Nanobody design against a winged helix-turn-helix protein

A tryptophan on a helix, with tyrosines and positively charged side chains nearby, marks this site on a winged helix-turn-helix domain-containing protein from Alphaproteobacteria. The binder is a 126-residue nanobody with three binding loops, CDR1 to CDR3. All structures and outcomes here come from computation, and none from experiment.

Target sequence: MTRRFVIEPEGLPDLPGMMLATLDALREIGGSASIHELDEKVIEMEGVTEAEQAHEIPGSAGRIKVAYYLSWARTYLKRGGALENSARGI

Starting nanobody: EVQLVESGGGLVQAGDSLRLSCTASGRTSSILAAAWFRQAPGKEREFVSVILVSDGYTDYADSVRGRFSISADSAKNTVYLQMNSLKPEDTAVYYCAVSERGPGRTLRDLSDYDHWGQGTQVTVSS

Residues are numbered sequentially along each chain, not by an antibody scheme. Every replacement is in the nanobody. Each trial is compared with the working design, the best so far, which at first is the starting nanobody.

1. Q: What follows from Tyr57 to Met in CDR2, with Leu107 to Met and Arg108 to Asn in CDR3? A: The variant is a far poorer predicted binder. In the working design, Tyr57 lies against the target's Arg63, Tyr68 and Ser71, Leu107 grazes its Tyr68 and Trp72, and Arg108 hydrogen-bonds to its Ser60. The variant cannot be placed reliably, so its contacts are unknown. Losing the broad tyrosine ring is one plausible cause.

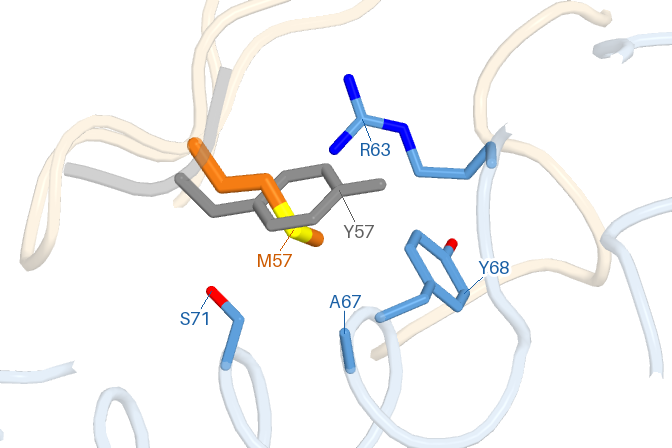
Tyr57 to Met beside target Arg63, Tyr68 and Ser71, with the old side chain gray, the new one orange and target residues blue. Only one of the repeated predictions is pictured each time, with dashes for its possible hydrogen bonds; the text goes by what most predictions agree on, which may be fewer bonds.

2. Q: How does the design fare with Ser29 to His in CDR1, Leu52 to Val in CDR2 and Arg108 to Leu? A: It ranks far worse. Ser29 makes a backbone hydrogen bond to the target's Arg79, and Leu52 rests on its Ser71 and Trp72. No dependable complex emerges for the variant. Valine may be too short to cover the tryptophan, while leucine at 108 removes a positive charge near target Arg63 but cannot make a side-chain hydrogen bond.

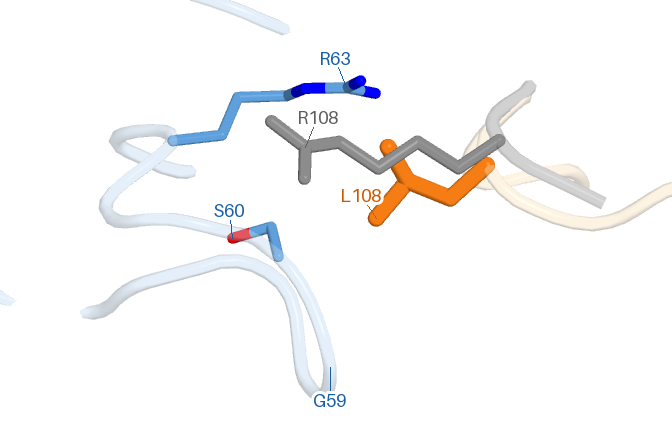
Arg108 to Leu, with target Gly59, Ser60 and Arg63.

3. Q: What about Ser30 to Asp in CDR1 together with Leu107 to Ile? A: Predicted binding is greatly reduced, and the variant's position on the target is uncertain. Both original residues are peripheral, Ser30 brushing the target's Arg79 and Leu107 its Tyr68 and Trp72. Such light contacts do not explain so large a drop.

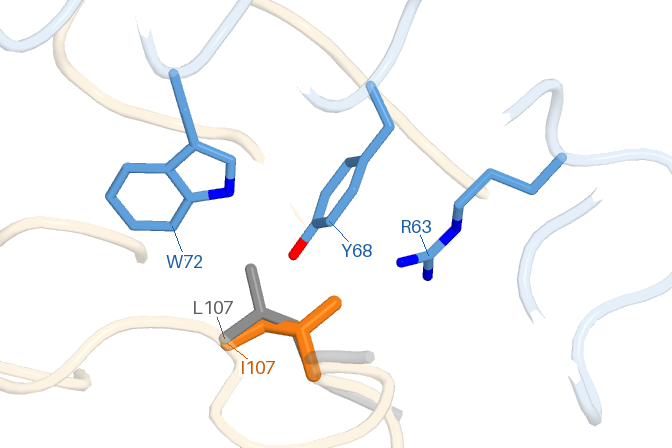
Leu107 to Ile, laid onto the earlier design's pose, with target Arg63, Tyr68 and Trp72.

4. Q: Where do Ser30 to Glu, Tyr57 to Gln and Arg108 to His leave the design? A: The calculation strongly disfavors it and finds no trustworthy binding arrangement. Glutamate puts a negative charge near the target's Arg79, but glutamine lacks the flat ring that Tyr57 sets against target Tyr68. Histidine may also fall short of target Ser60. The effects cannot be separated.

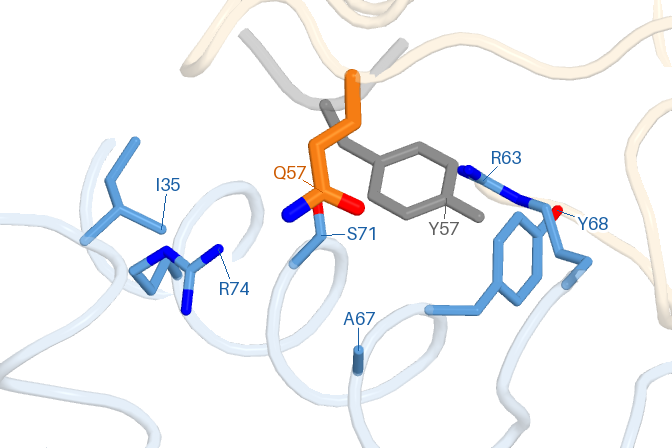
Tyr57 to Gln, with target Arg63, Ala67, Tyr68 and Ser71.

5. Q: What happens with Asp59 to Tyr in CDR2 and Gly102 to Glu in CDR3? A: This pair ranks far worse, with no reliable model of the complex. Asp59 forms a salt bridge, a pairing of opposite charges, with the target's Arg63, and neutral tyrosine cannot reproduce it. Gly102 skims target Trp72 and Tyr76, where a charged side chain may be hard to accommodate.

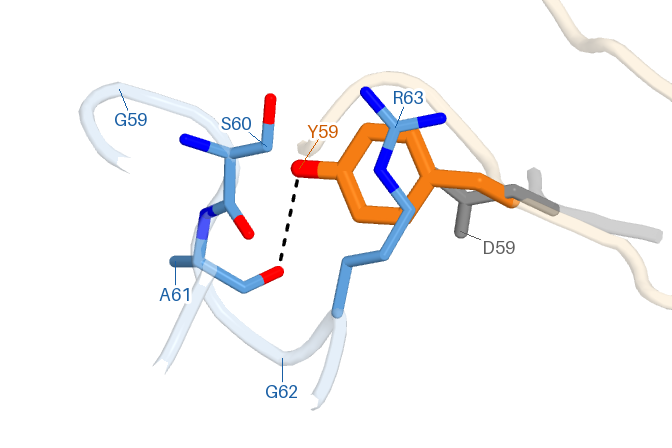
Asp59 to Tyr, with target Ser60, Gly62 and Arg63.

6. Q: How do Ser30 to Glu and Ile31 to Asp in CDR1 combine with Leu52 to Ile? A: The result is a much poorer predicted binder whose placement is unresolved. Ser30 and Ile31 only just reach the target's Arg79, and adding acids there does not rescue this combination. Isoleucine branches closer to the backbone than leucine and may fit less well against target Ser71 and Trp72.

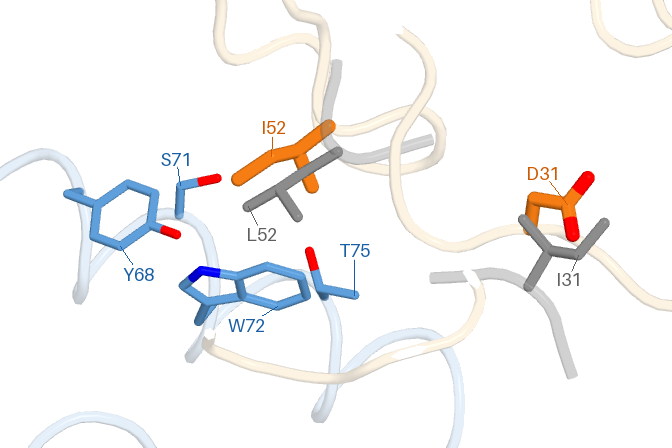
Leu52 to Ile and Ile31 to Asp, with target Tyr68, Ser71, Trp72 and Thr75.

7. Q: What comes of Ser29 to Asn with Ser54 to Asp in CDR2? A: Predicted binding is improved, and this becomes the working design. Asn29 keeps the backbone hydrogen bond to the target's Arg79. Like the serine, Asp54 touches target Thr75 and makes a backbone bond to Lys78, but it drops the bond to Asn85 and gains a salt bridge with Arg79. That charge pairing is the likeliest benefit, although the two replacements are not tested separately. Elsewhere, binder Tyr57 now hydrogen-bonds to target Arg63 instead of resting on it, and Arg108 loses its bond to target Ser60.

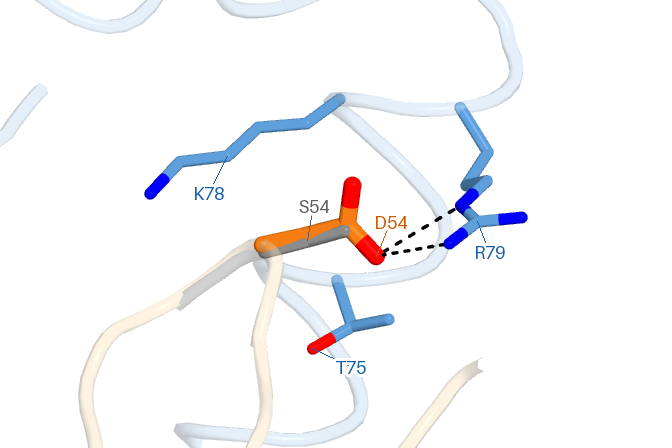
Ser54 to Asp, with target Thr75, Lys78 and Arg79.

8. Q: What is the effect of Asn29 to Ser along with Leu107 to His? A: The variant ranks far worse. Serine retains the backbone bond to the target's Arg79, and His107 keeps the leucine's contact with target Tyr68 while also reaching target Ile57. However, the backbone hydrogen bonds from binder Arg105 to target Tyr68 and from binder Thr106 to target Arg63 disappear. The binder's framework residue Arg65 also approaches the like-charged Arg63. These shifts may outweigh gains such as a bond from binder Asp59 to target Ser60.

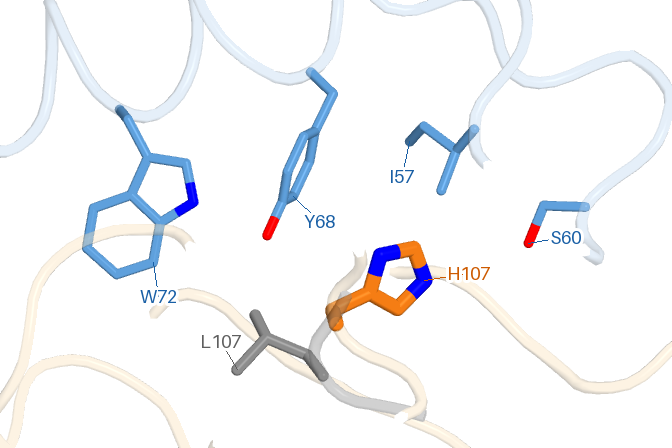
Leu107 to His, with target Ile57, Ser60, Tyr68 and Trp72.

9. Q: How does the calculation treat Leu32 to Phe in CDR1, Asp55 to Tyr in CDR2 and Pro103 to Leu in CDR3? A: They are heavily disfavored, and no credible pose is found. Leu32 lies on the target's Trp72 and Arg79, Asp55 forms salt bridges with its Arg74 and Lys78, and Pro103 nestles among its Leu12, Leu15, Tyr69, Trp72 and Tyr76. Each new side chain is larger and may crowd the interface, and tyrosine also removes the charge at 55.

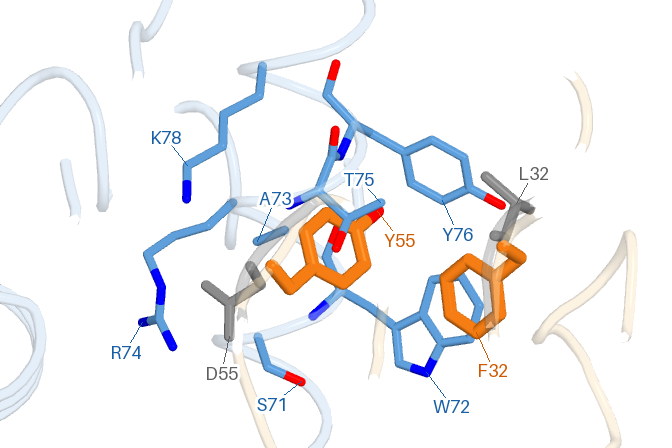
Asp55 to Tyr and Leu32 to Phe, laid onto the earlier design's pose, with target Trp72, Arg74 and Lys78.

10. Q: What results from Arg101 to Ile, Leu107 to His and Asp109 to Pro, all in CDR3? A: This is a better predicted binder and becomes the working design. Arg101 only grazes the target's Trp72, whereas Ile101 makes a backbone hydrogen bond to its Tyr76. His107 gives up the leucine's contact with target Tyr68, and neither it nor Pro109 touches the target steadily. Binder Leu32, Ala33 and framework Phe47 gain contacts with target Thr75, Trp72 and Arg63, respectively. Binder Asp54 leaves target Thr75, Pro103 leaves Leu15, and Tyr57 loses its bond to Arg63.

The gain may come from a reshaped loop that seats the nanobody differently, but no single replacement can be credited. His107 also appears in trial 8, so its worth alone is unclear.

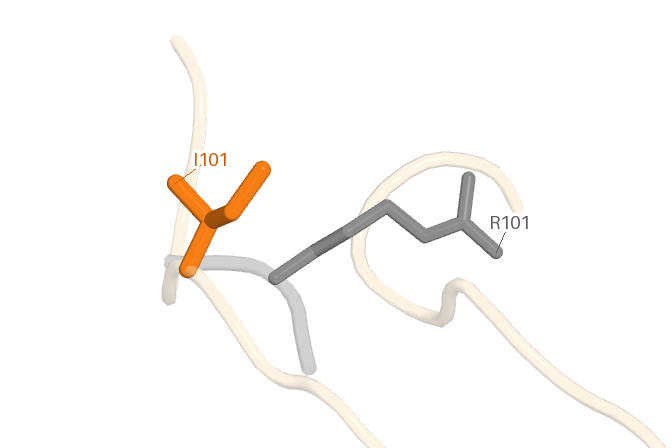
Arg101 to Ile, with no target residue close enough to be drawn.

11. Q: What do Asp54 to Thr, Asp55 to Ser and Asp59 to Phe do in CDR2? A: Predicted binding is sharply reduced, and the complex cannot be modelled with confidence. These aspartates pair with the target's Arg79, its Arg74 and Lys78, and its Arg63, respectively. Neutral side chains cannot form those salt bridges, so the loop probably loses its match to the positive surface.

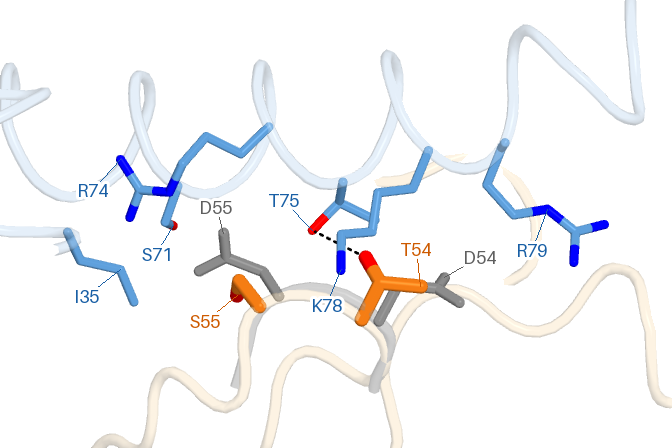
Asp55 to Ser and Asp54 to Thr, with target Arg74, Lys78 and Arg79.

12. Q: How does the design rank with Leu32 to Gln and Leu52 to Lys? A: It ranks far worse. Gln32 stays against the target's Trp72 and Thr75 but loses its Arg79. Lys52 keeps the contacts with target Ser71 and Trp72 and adds hydrogen bonds to Ser71 and Thr75, as do binder Asp55 and Asp54, respectively. Meanwhile, binder Asn29 and Ile31 lose their backbone bonds to target Arg79. The new bonds apparently cannot offset that loss and the likely cost of burying polar groups beside the tryptophan.

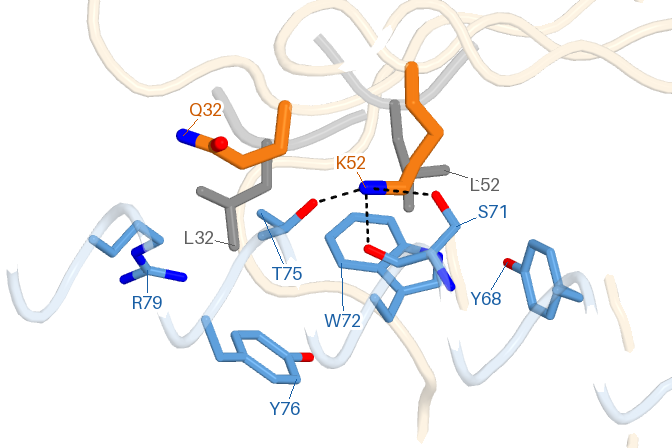
Leu52 to Lys and Leu32 to Gln, with target Ser71, Trp72, Thr75 and Arg79.

13. Q: What is the outcome of Asn29 to Asp with Asp55 to Ile? A: The calculation strongly disfavors the pair and leaves its placement in doubt. Asn29 reaches the target's Arg79 through a backbone bond, which needs no side-chain charge. Isoleucine at 55 cannot form salt bridges with target Arg74 and Lys78, and this seems the more likely source of the drop.

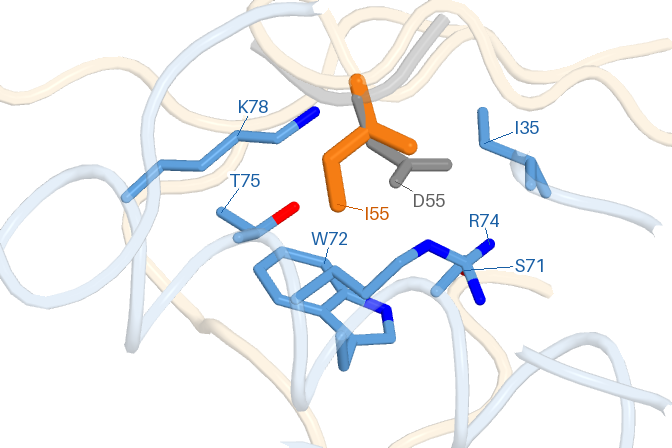
Asp55 to Ile, laid onto the earlier design's pose, with target Ser71, Arg74 and Lys78.

14. Q: What happens with Tyr57 to Trp, plus Pro103 to Arg and Arg105 to Ser in CDR3? A: The variant is a far poorer predicted binder, with no settled pose. Tyr57 now lies on the target's Ala67, Tyr68 and Ser71, where tryptophan may be too bulky. Arginine at 103 brings charge to the largely nonpolar patch of target Leu12, Tyr69 and Trp72. Serine is probably too short to keep Arg105's contact with that leucine.

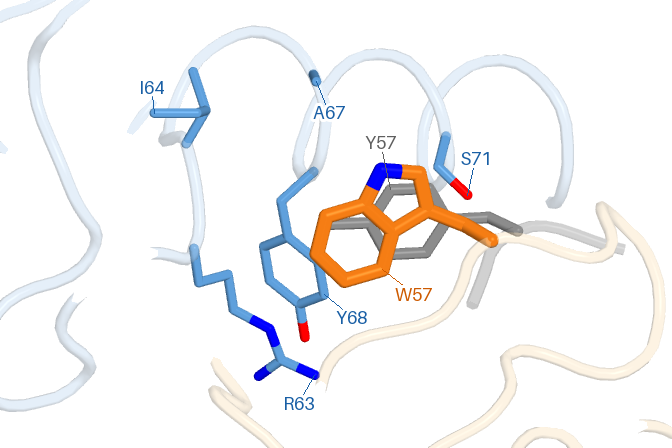
Tyr57 to Trp, with target Ala67, Tyr68 and Ser71.

15. Q: And Tyr57 to His with Pro103 to Thr? A: Predicted binding is much reduced, and the new contacts cannot be read reliably. Histidine offers the target's Tyr68 a smaller, more polar ring. Threonine lacks the rigid, nonpolar ring that Pro103 holds against target Tyr69 and Trp72. Either change could spoil the fit.

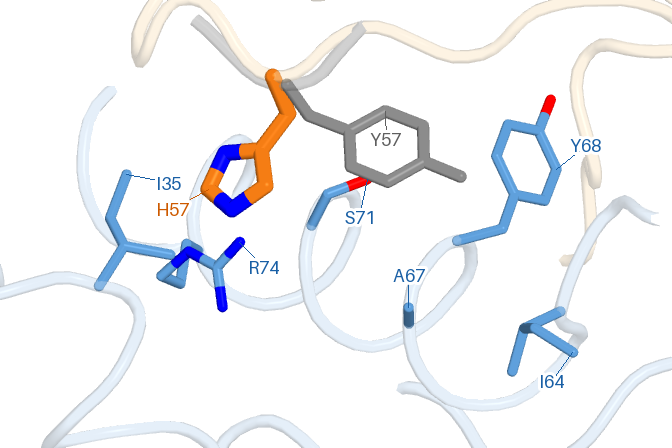
Tyr57 to His, laid onto the earlier design's pose, with target Ala67, Tyr68 and Ser71.

16. Q: How do Tyr57 to Ser, Arg105 to Pro and Tyr113 to Phe in CDR3 fare? A: Together they rank far worse and yield no convincing complex. Serine would leave a gap beside the target's Ala67 and Tyr68, and proline could bend CDR3 where Arg105 meets target Leu12. Tyr113 has only a glancing contact with target Tyr68, making its lost hydroxyl a less obvious cause.

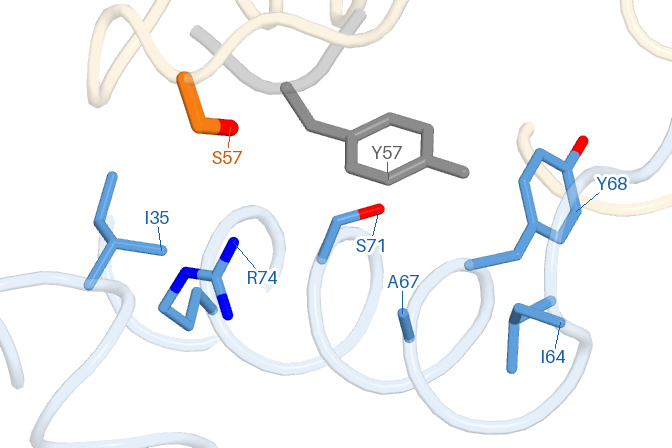
Tyr57 to Ser, with target Ala67, Tyr68 and Ser71.

17. Q: What follows from Ile31 to Leu, Asp55 to Asn and Tyr113 to Met? A: The set is strongly disfavored by the calculation, and its pose is uncertain. Leucine could in principle keep Ile31's backbone bond to the target's Arg79, and Tyr113 is marginal to the interface. Asparagine resembles aspartate in shape but is uncharged, which suggests that target Arg74 and Lys78 need the charge itself.

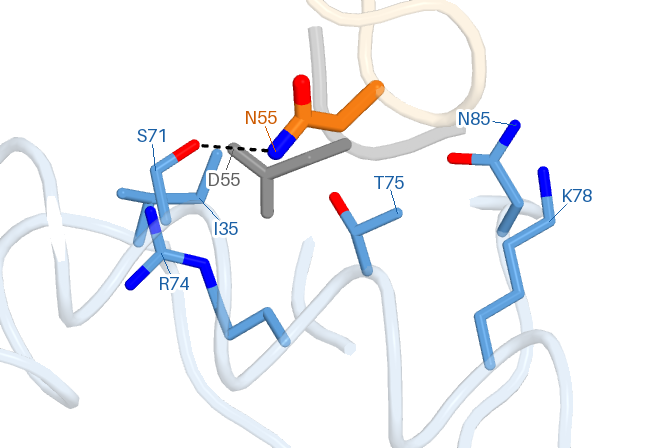
Asp55 to Asn, with target Ser71, Arg74 and Lys78.

The best design overall comes from trial 10 and carries Ser29 to Asn, Ser54 to Asp, Arg101 to Ile, Leu107 to His and Asp109 to Pro. It ranks far better than the starting nanobody, and its interface is predicted with confidence.

Final nanobody: EVQLVESGGGLVQAGDSLRLSCTASGRTNSILAAAWFRQAPGKEREFVSVILVDDGYTDYADSVRGRFSISADSAKNTVYLQMNSLKPEDTAVYYCAVSEIGPGRTHRPLSDYDHWGQGTQVTVSS

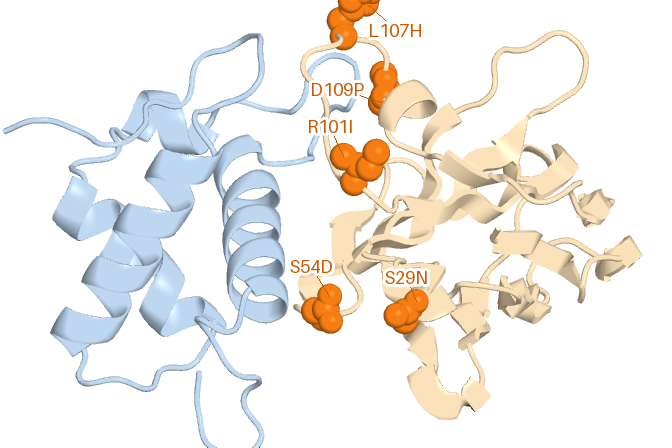
The whole final complex, with the target pale blue, the binder pale orange and side chains that differ from the start as orange spheres.

The predictions favor a nonpolar center with acidic partners around it. Binder Leu32, Ala33, Leu52 and Pro103 cover the target's Trp72, while Tyr57 lays its ring against target Ala67, Tyr68 and Ser71. Aspartates at binder positions 54, 55 and 59 meet target Arg79, Arg74 with Lys78, and Arg63, respectively. Backbone hydrogen bonds from binder positions 29 and 31 to target Arg79, and from 101 to target Tyr76, complete the fit.

Because every trial combines replacements, the advice on single positions is an inference. The predictions disfavor designs that neutralize those aspartates, put polar or charged side chains at 32, 52 or 103, or replace Tyr57, whether with a smaller or a larger residue. They give no support to extra acids in CDR1, or even to similar nonpolar side chains in place of Leu32, Leu52 and Pro103. What they favor is a close nonpolar fit around the target's tryptophan, with negative charges placed where they can reach its arginines and lysine.